The target was a DUF3284 domain-containing protein from Listeria. Its site combined a helical surface with neighbouring strands and loops.

Target sequence: MIPIKKIHLFLDKFFGEIQNYTEKDYGKRFDGIENMANESILQEMKGAGSEVETASHNIEFENKLTGLTVYQDREKPLHFFIKMELEYHTKTFENKSYFLAEVTLQKQKEDYFMTNYTALGSIQQTTEA

The starting binder was an antibody Fv: VH: EVKLLESGPGLVQPSQTLSLTCTVSGFDVTEYFISWVRQPPGKGLEWIAAIDFEEETEYNSALKSRLSINRDTSKSQVFLKMNSLQTEDTAIYFCTRAPFFSTDDYWGPGTMVTVSS VL: DIQMTQSPPSLSASLGDKVTITCQASQDINEYLAWYQQKPGKAPRQLIRYATRLDLGTPSRFSGSGSGRDFSFSISNVASEDIASYYCLQLYGELTFGAGTKLEIK

All structures and binding outcomes here were computed, and none was checked by experiment. Numbering is sequential along each chain. Binder residues are labelled VH or VL, and numbered residues without that label belong to the target.

The first variant changed VH Glu31 to Asp and VL Leu95 to His. The starting design, which served as the incumbent, could not be placed reliably on the target, so the old contacts were unknown. According to the prediction, the variant bound worse. Its placement was also uncertain, leaving the result unexplained, and it was discarded.

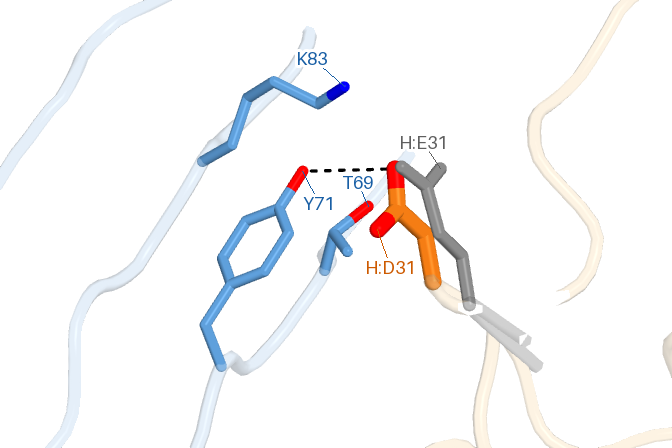
VH Glu31 to Asp near Thr69, Tyr71 and Lys83, with the old side chain gray, the new one orange and target residues blue. These views use one predicted model apiece and draw its polar contacts as dashes; the text follows the consensus of the predictions, so the two can differ.

The next variant changed VH Asp52 to Tyr in CDR-H2, again with no known contacts. Once Tyr was introduced, the Fv became a tighter binder in the model, and the new incumbent. The ring lay against Ile4 and Lys5 on a target helix. An aromatic surface probably suited Ile4 and the hydrocarbon stem of Lys5 better than a small carboxylate did.

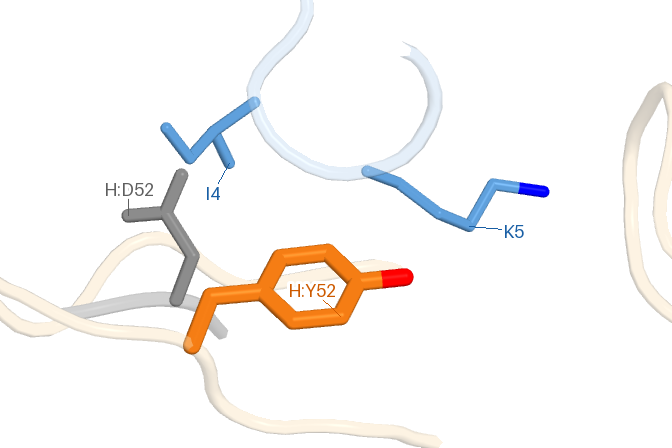
VH Asp52 to Tyr beside target Ile4 and Lys5.

VH Tyr52 to Ile was then paired with VL Leu56 to Ser in CDR-L2. The tyrosine had covered Ile4 and Lys5, and the leucine had rested against Lys64. Under these changes, predicted affinity hardly moved, and the incumbent stayed. The isoleucine kept only Ile4, and the serine merely grazed Lys64, suggesting that the lost packing mattered little at this stage.

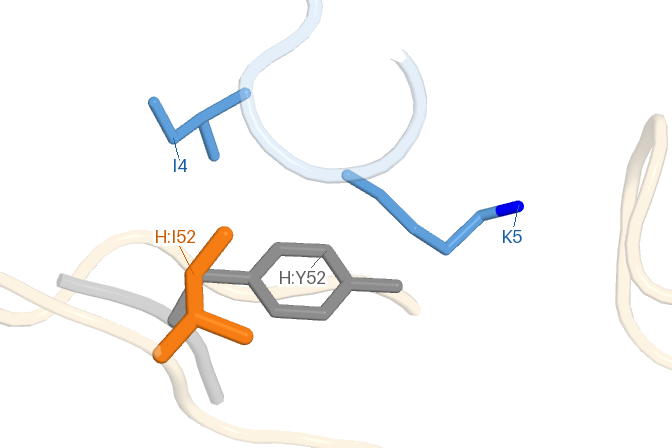
VH Tyr52 to Ile beside target Ile4 and Lys5.

Another variant combined VH Glu56 to Tyr in CDR-H2 with VL Tyr32 to Asp in CDR-L1. The glutamate had touched Ile4, while the old tyrosine had contacted Leu9 and hydrogen-bonded to Asp111. The pair rendered the Fv more potent in predicted binding and was kept. VH Tyr56 still met Ile4, but VL Asp32 had no settled partner. Elsewhere, the VH Glu31 backbone bonded to Thr69, VH Tyr52 bonded to the Val70 backbone, and VH Phe53 met Tyr71. The Fv may have settled closer to the strands, though neither change could be credited alone.

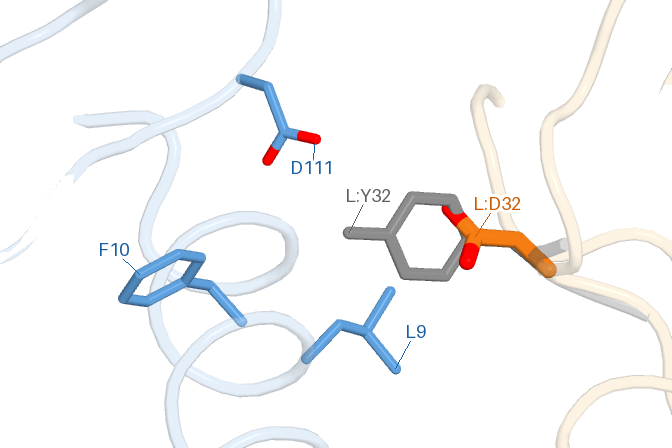
VL Tyr32 to Asp near target Leu9, Phe10 and Asp111.

VL Glu31 to Asp shortened a CDR-L1 side chain that formed a salt bridge with Lys13. This amounted to a predicted upgrade to binding and was carried forward. The bridge survived, and VH Ser102 gained hydrogen bonds to the side chain and backbone of Asp12. VH Thr103 traded a bond to the Leu65 backbone for packing against Thr66. Holding the same charge on a shorter tether perhaps seated CDR-H3 better.

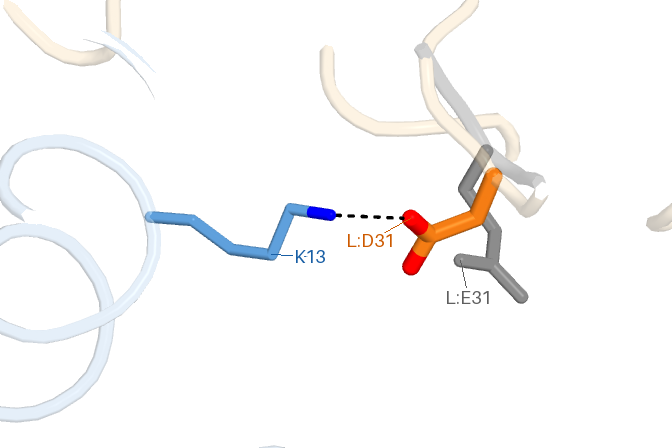
VL Glu31 to Asp beside target Lys13.

Next came VL Arg53 to Lys in CDR-L2 with VL Leu91 to Ile in CDR-L3. The arginine had lain against Glu17, paired with its charge and bonded to the Gly32 backbone, while the leucine had touched Leu9. In silico, affinity improved over the incumbent, and both changes were adopted. The lysine preserved the Glu17 contacts, and the isoleucine reached Lys5 as well as Leu9. Asp12 gained packing from VH Phe100 and a bond from the VH Phe101 backbone, although VH Phe33 left His8 and VL Tyr50 lost its bond to the Lys13 backbone. A closer fit along the helix was a plausible effect of the pair.

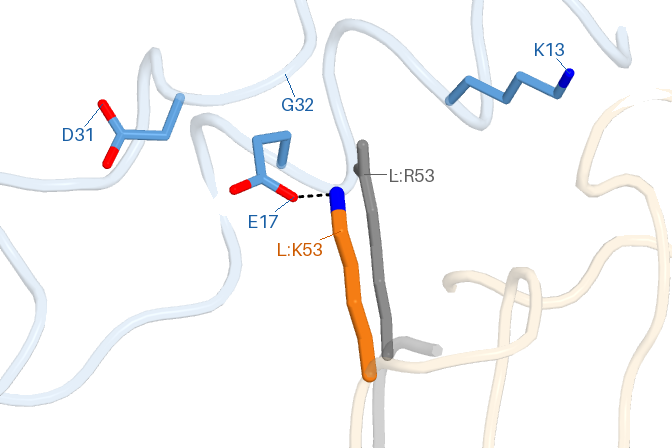
VL Arg53 to Lys near target Lys13, Glu17, Asp31 and Gly32.

VH Glu31 to Asp in CDR-H1 was then combined with VH Phe100 to Thr in CDR-H3. The glutamate had touched Thr69, hydrogen-bonded to Tyr71 and formed a salt bridge with Lys83. The phenylalanine had sat among Lys5, His8, Leu9 and Asp12. According to the prediction, this variant bound far worse than the incumbent, and it was rejected. The aspartate retained its partners, but the threonine reached only His8. VL also lost packing against Lys5 and Leu9, along with the bridge from VL Asp32 to Lys13. Removal of the ring was the likelier cause, although the changes were not separated.

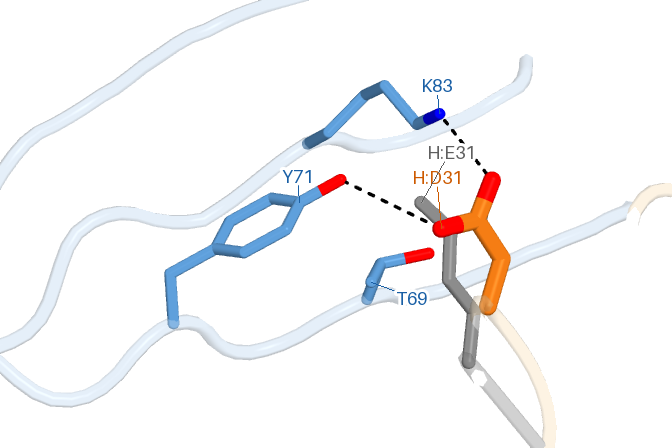
VH Glu31 to Asp near target Thr69, Tyr71 and Lys83.

VL Tyr92 to Arg replaced a CDR-L3 residue that hydrogen-bonded to Glu110. Once Arg was introduced, the modelled binding became neither tighter nor weaker, so the tyrosine stayed. The arginine formed a salt bridge with Asp111, while VH Tyr56 lost contact with Lys5. One polar contact on this acidic loop had apparently replaced another of similar worth.

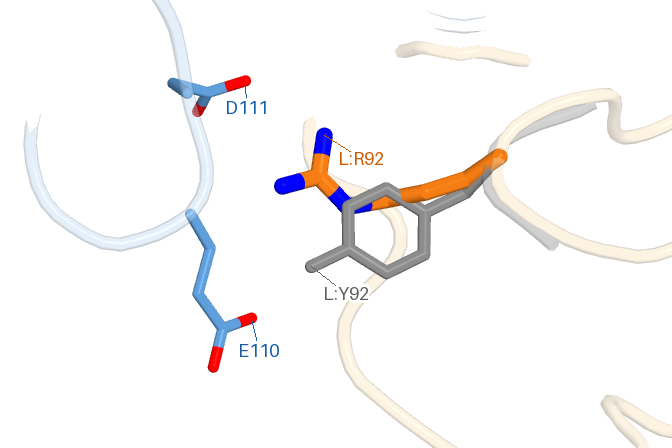
VL Tyr92 to Arg beside target Glu110 and Asp111.

VL Asn30 to Arg altered a CDR-L1 residue that only brushed Lys13 and Asp111. Under this change, computed affinity stayed about level, and the incumbent remained. The arginine paired with Asp111 but also approached the positive Lys13, so attraction and repulsion may have cancelled.

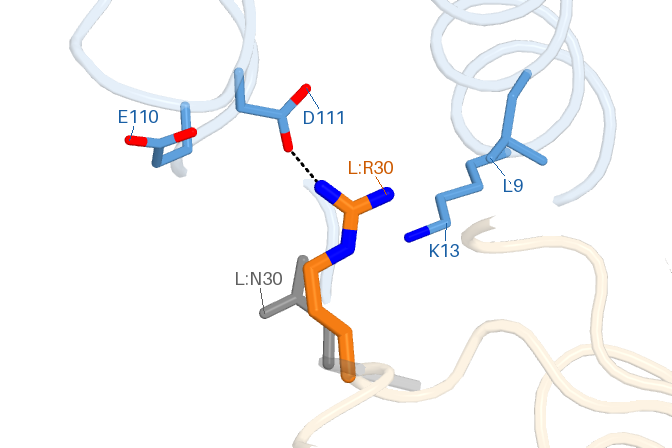
VL Asn30 to Arg near target Leu9, Lys13, Glu110 and Asp111.

The following variant joined VH Phe100 to Thr with VL Leu95 to Asn in CDR-L3. The ring had spanned the helix from Lys5 to Asp12, whereas the leucine had scarcely reached Lys5. These changes rendered the Fv less potent in predicted binding and were dropped. The asparagine hydrogen-bonded to Lys5, but the threonine held no stable contact. Bonds from VH Arg97 to the Thr66 backbone and from the VH Phe101 backbone to Asp12 also disappeared. The new polar contact probably could not repay these losses.

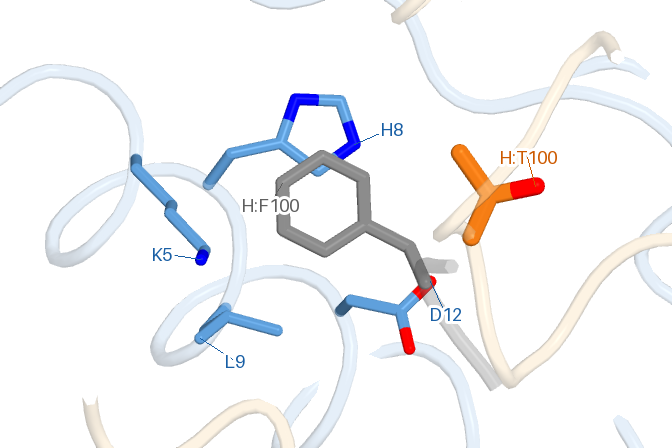
VH Phe100 to Thr near target Lys5, His8, Leu9 and Asp12.

VH Phe101 to Ile changed a CDR-H3 residue whose backbone bonded to Asp12. It was a predicted downgrade to binding and was not kept. The isoleucine only skimmed His8 and Asp12, and the bond vanished. VH Phe100 also lost Asp12, and VL Ile91 lost Lys5. Isoleucine branches close to the backbone and may have distorted the loop, which is one way a side chain can matter without itself gripping the target.

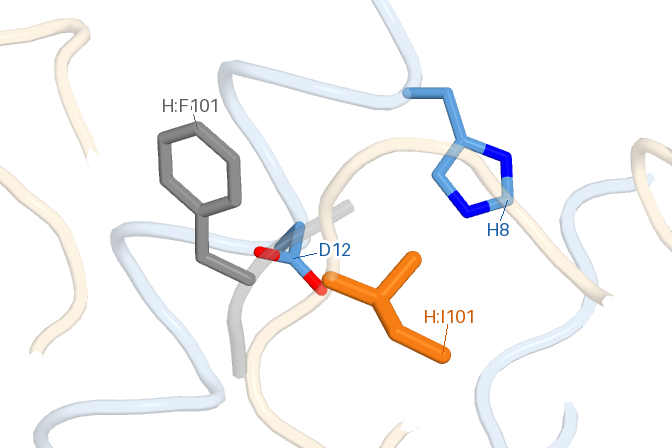
VH Phe101 to Ile near target His8 and Asp12.

VH Phe53 to Asp in CDR-H2 was tested alongside VL Tyr92 to Arg. The phenylalanine had made glancing contact with Val70, and the tyrosine had bonded to Glu110. In silico, affinity was on par with the incumbent, which was retained. The aspartate found no lasting partner, and the arginine again paired with Asp111. VH Tyr52 lost His8 and VL Ile91 lost Lys5, so these contacts, like the ring of VH Phe53, seemed dispensable here.

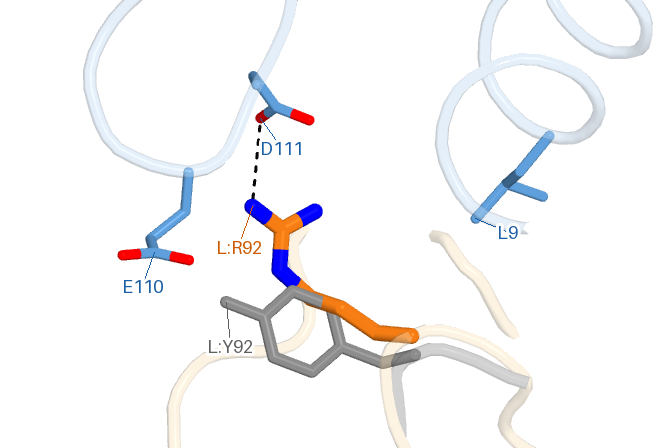
VL Tyr92 to Arg near target Leu9, Glu110 and Asp111.

VH Phe100 to Leu put a smaller hydrophobic group in place of the ring lying against Lys5, His8, Leu9 and Asp12. According to the prediction, the variant bound worse, and the incumbent stood. The leucine contacted only His8, which VH Phe33 now also touched. This isolated change suggested that hydrophobicity alone was insufficient and that the breadth of the ring mattered.

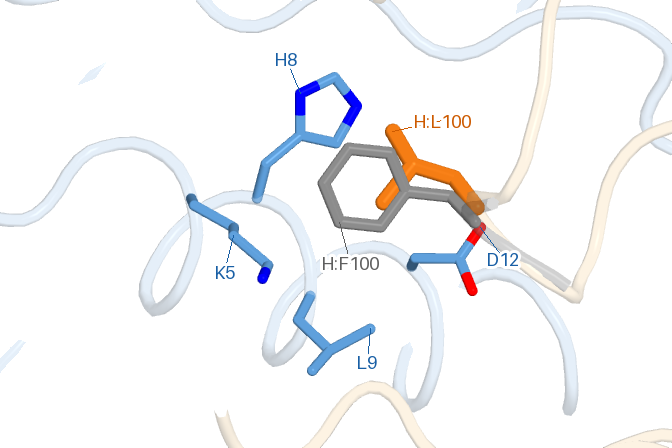
VH Phe100 to Leu near target Lys5, His8, Leu9 and Asp12.

VH Phe100 to Thr was also paired with VH Ser102 to Ala. The ring had covered the same helical patch, while the serine had nestled against Asp12 and hydrogen-bonded to it and to Asn20. Once both were introduced, the Fv became a far weaker binder in the model, and the variant was rejected. The threonine made no persistent contact. The alanine touched Asp12 and Leu65 and kept the backbone bond to Asn20, but the bonds to Asp12 were gone. Losing the ring and hydroxyl together probably loosened the hold of CDR-H3.

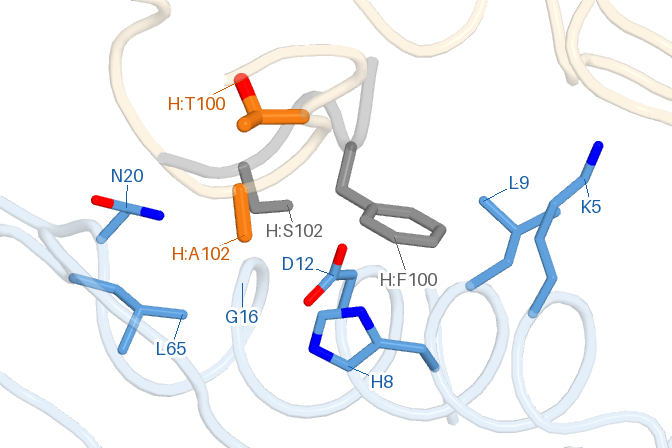
VH Ser102 to Ala and VH Phe100 to Thr near target Lys5, His8, Leu9, Asp12, Asn20 and Leu65.

The best design overall therefore carried VH Asp52 to Tyr, VH Glu56 to Tyr, VL Glu31 to Asp, VL Tyr32 to Asp, VL Arg53 to Lys and VL Leu91 to Ile. It was predicted to bind far better than the start, with a confidently modelled interface.

Final sequence: VH: EVKLLESGPGLVQPSQTLSLTCTVSGFDVTEYFISWVRQPPGKGLEWIAAIYFEEYTEYNSALKSRLSINRDTSKSQVFLKMNSLQTEDTAIYFCTRAPFFSTDDYWGPGTMVTVSS VL: DIQMTQSPPSLSASLGDKVTITCQASQDINDDLAWYQQKPGKAPRQLIRYATKLDLGTPSRFSGSGSGRDFSFSISNVASEDIASYYCLQIYGELTFGAGTKLEIK

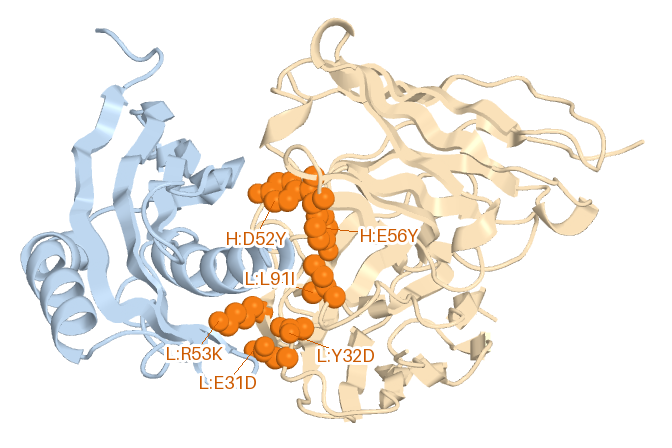
The final complex, with the target pale blue, the binder pale orange and side chains that differ from the start as orange spheres.

Against this target, the predictions favored a CDR-H3 that covered the helix with the broad ring of VH Phe100 and bonded to Asp12 through VH Ser102 and the VH Phe101 backbone. Around it, they favored aromatic or aliphatic packing against Ile4, Lys5 and Leu9, supplied by VH Tyr52, VH Tyr56 and VL Ile91. Complementary charges completed the preferred interface: VL Asp31 and VL Asp32 faced Lys13, VL Lys53 faced Glu17, and VH acids met Lys5, Lys64, Arg74 and Lys83. Adding arginine near Asp111 brought no predicted benefit. The changes to avoid were chiefly those that shrank VH Phe100 or put isoleucine in place of VH Phe101.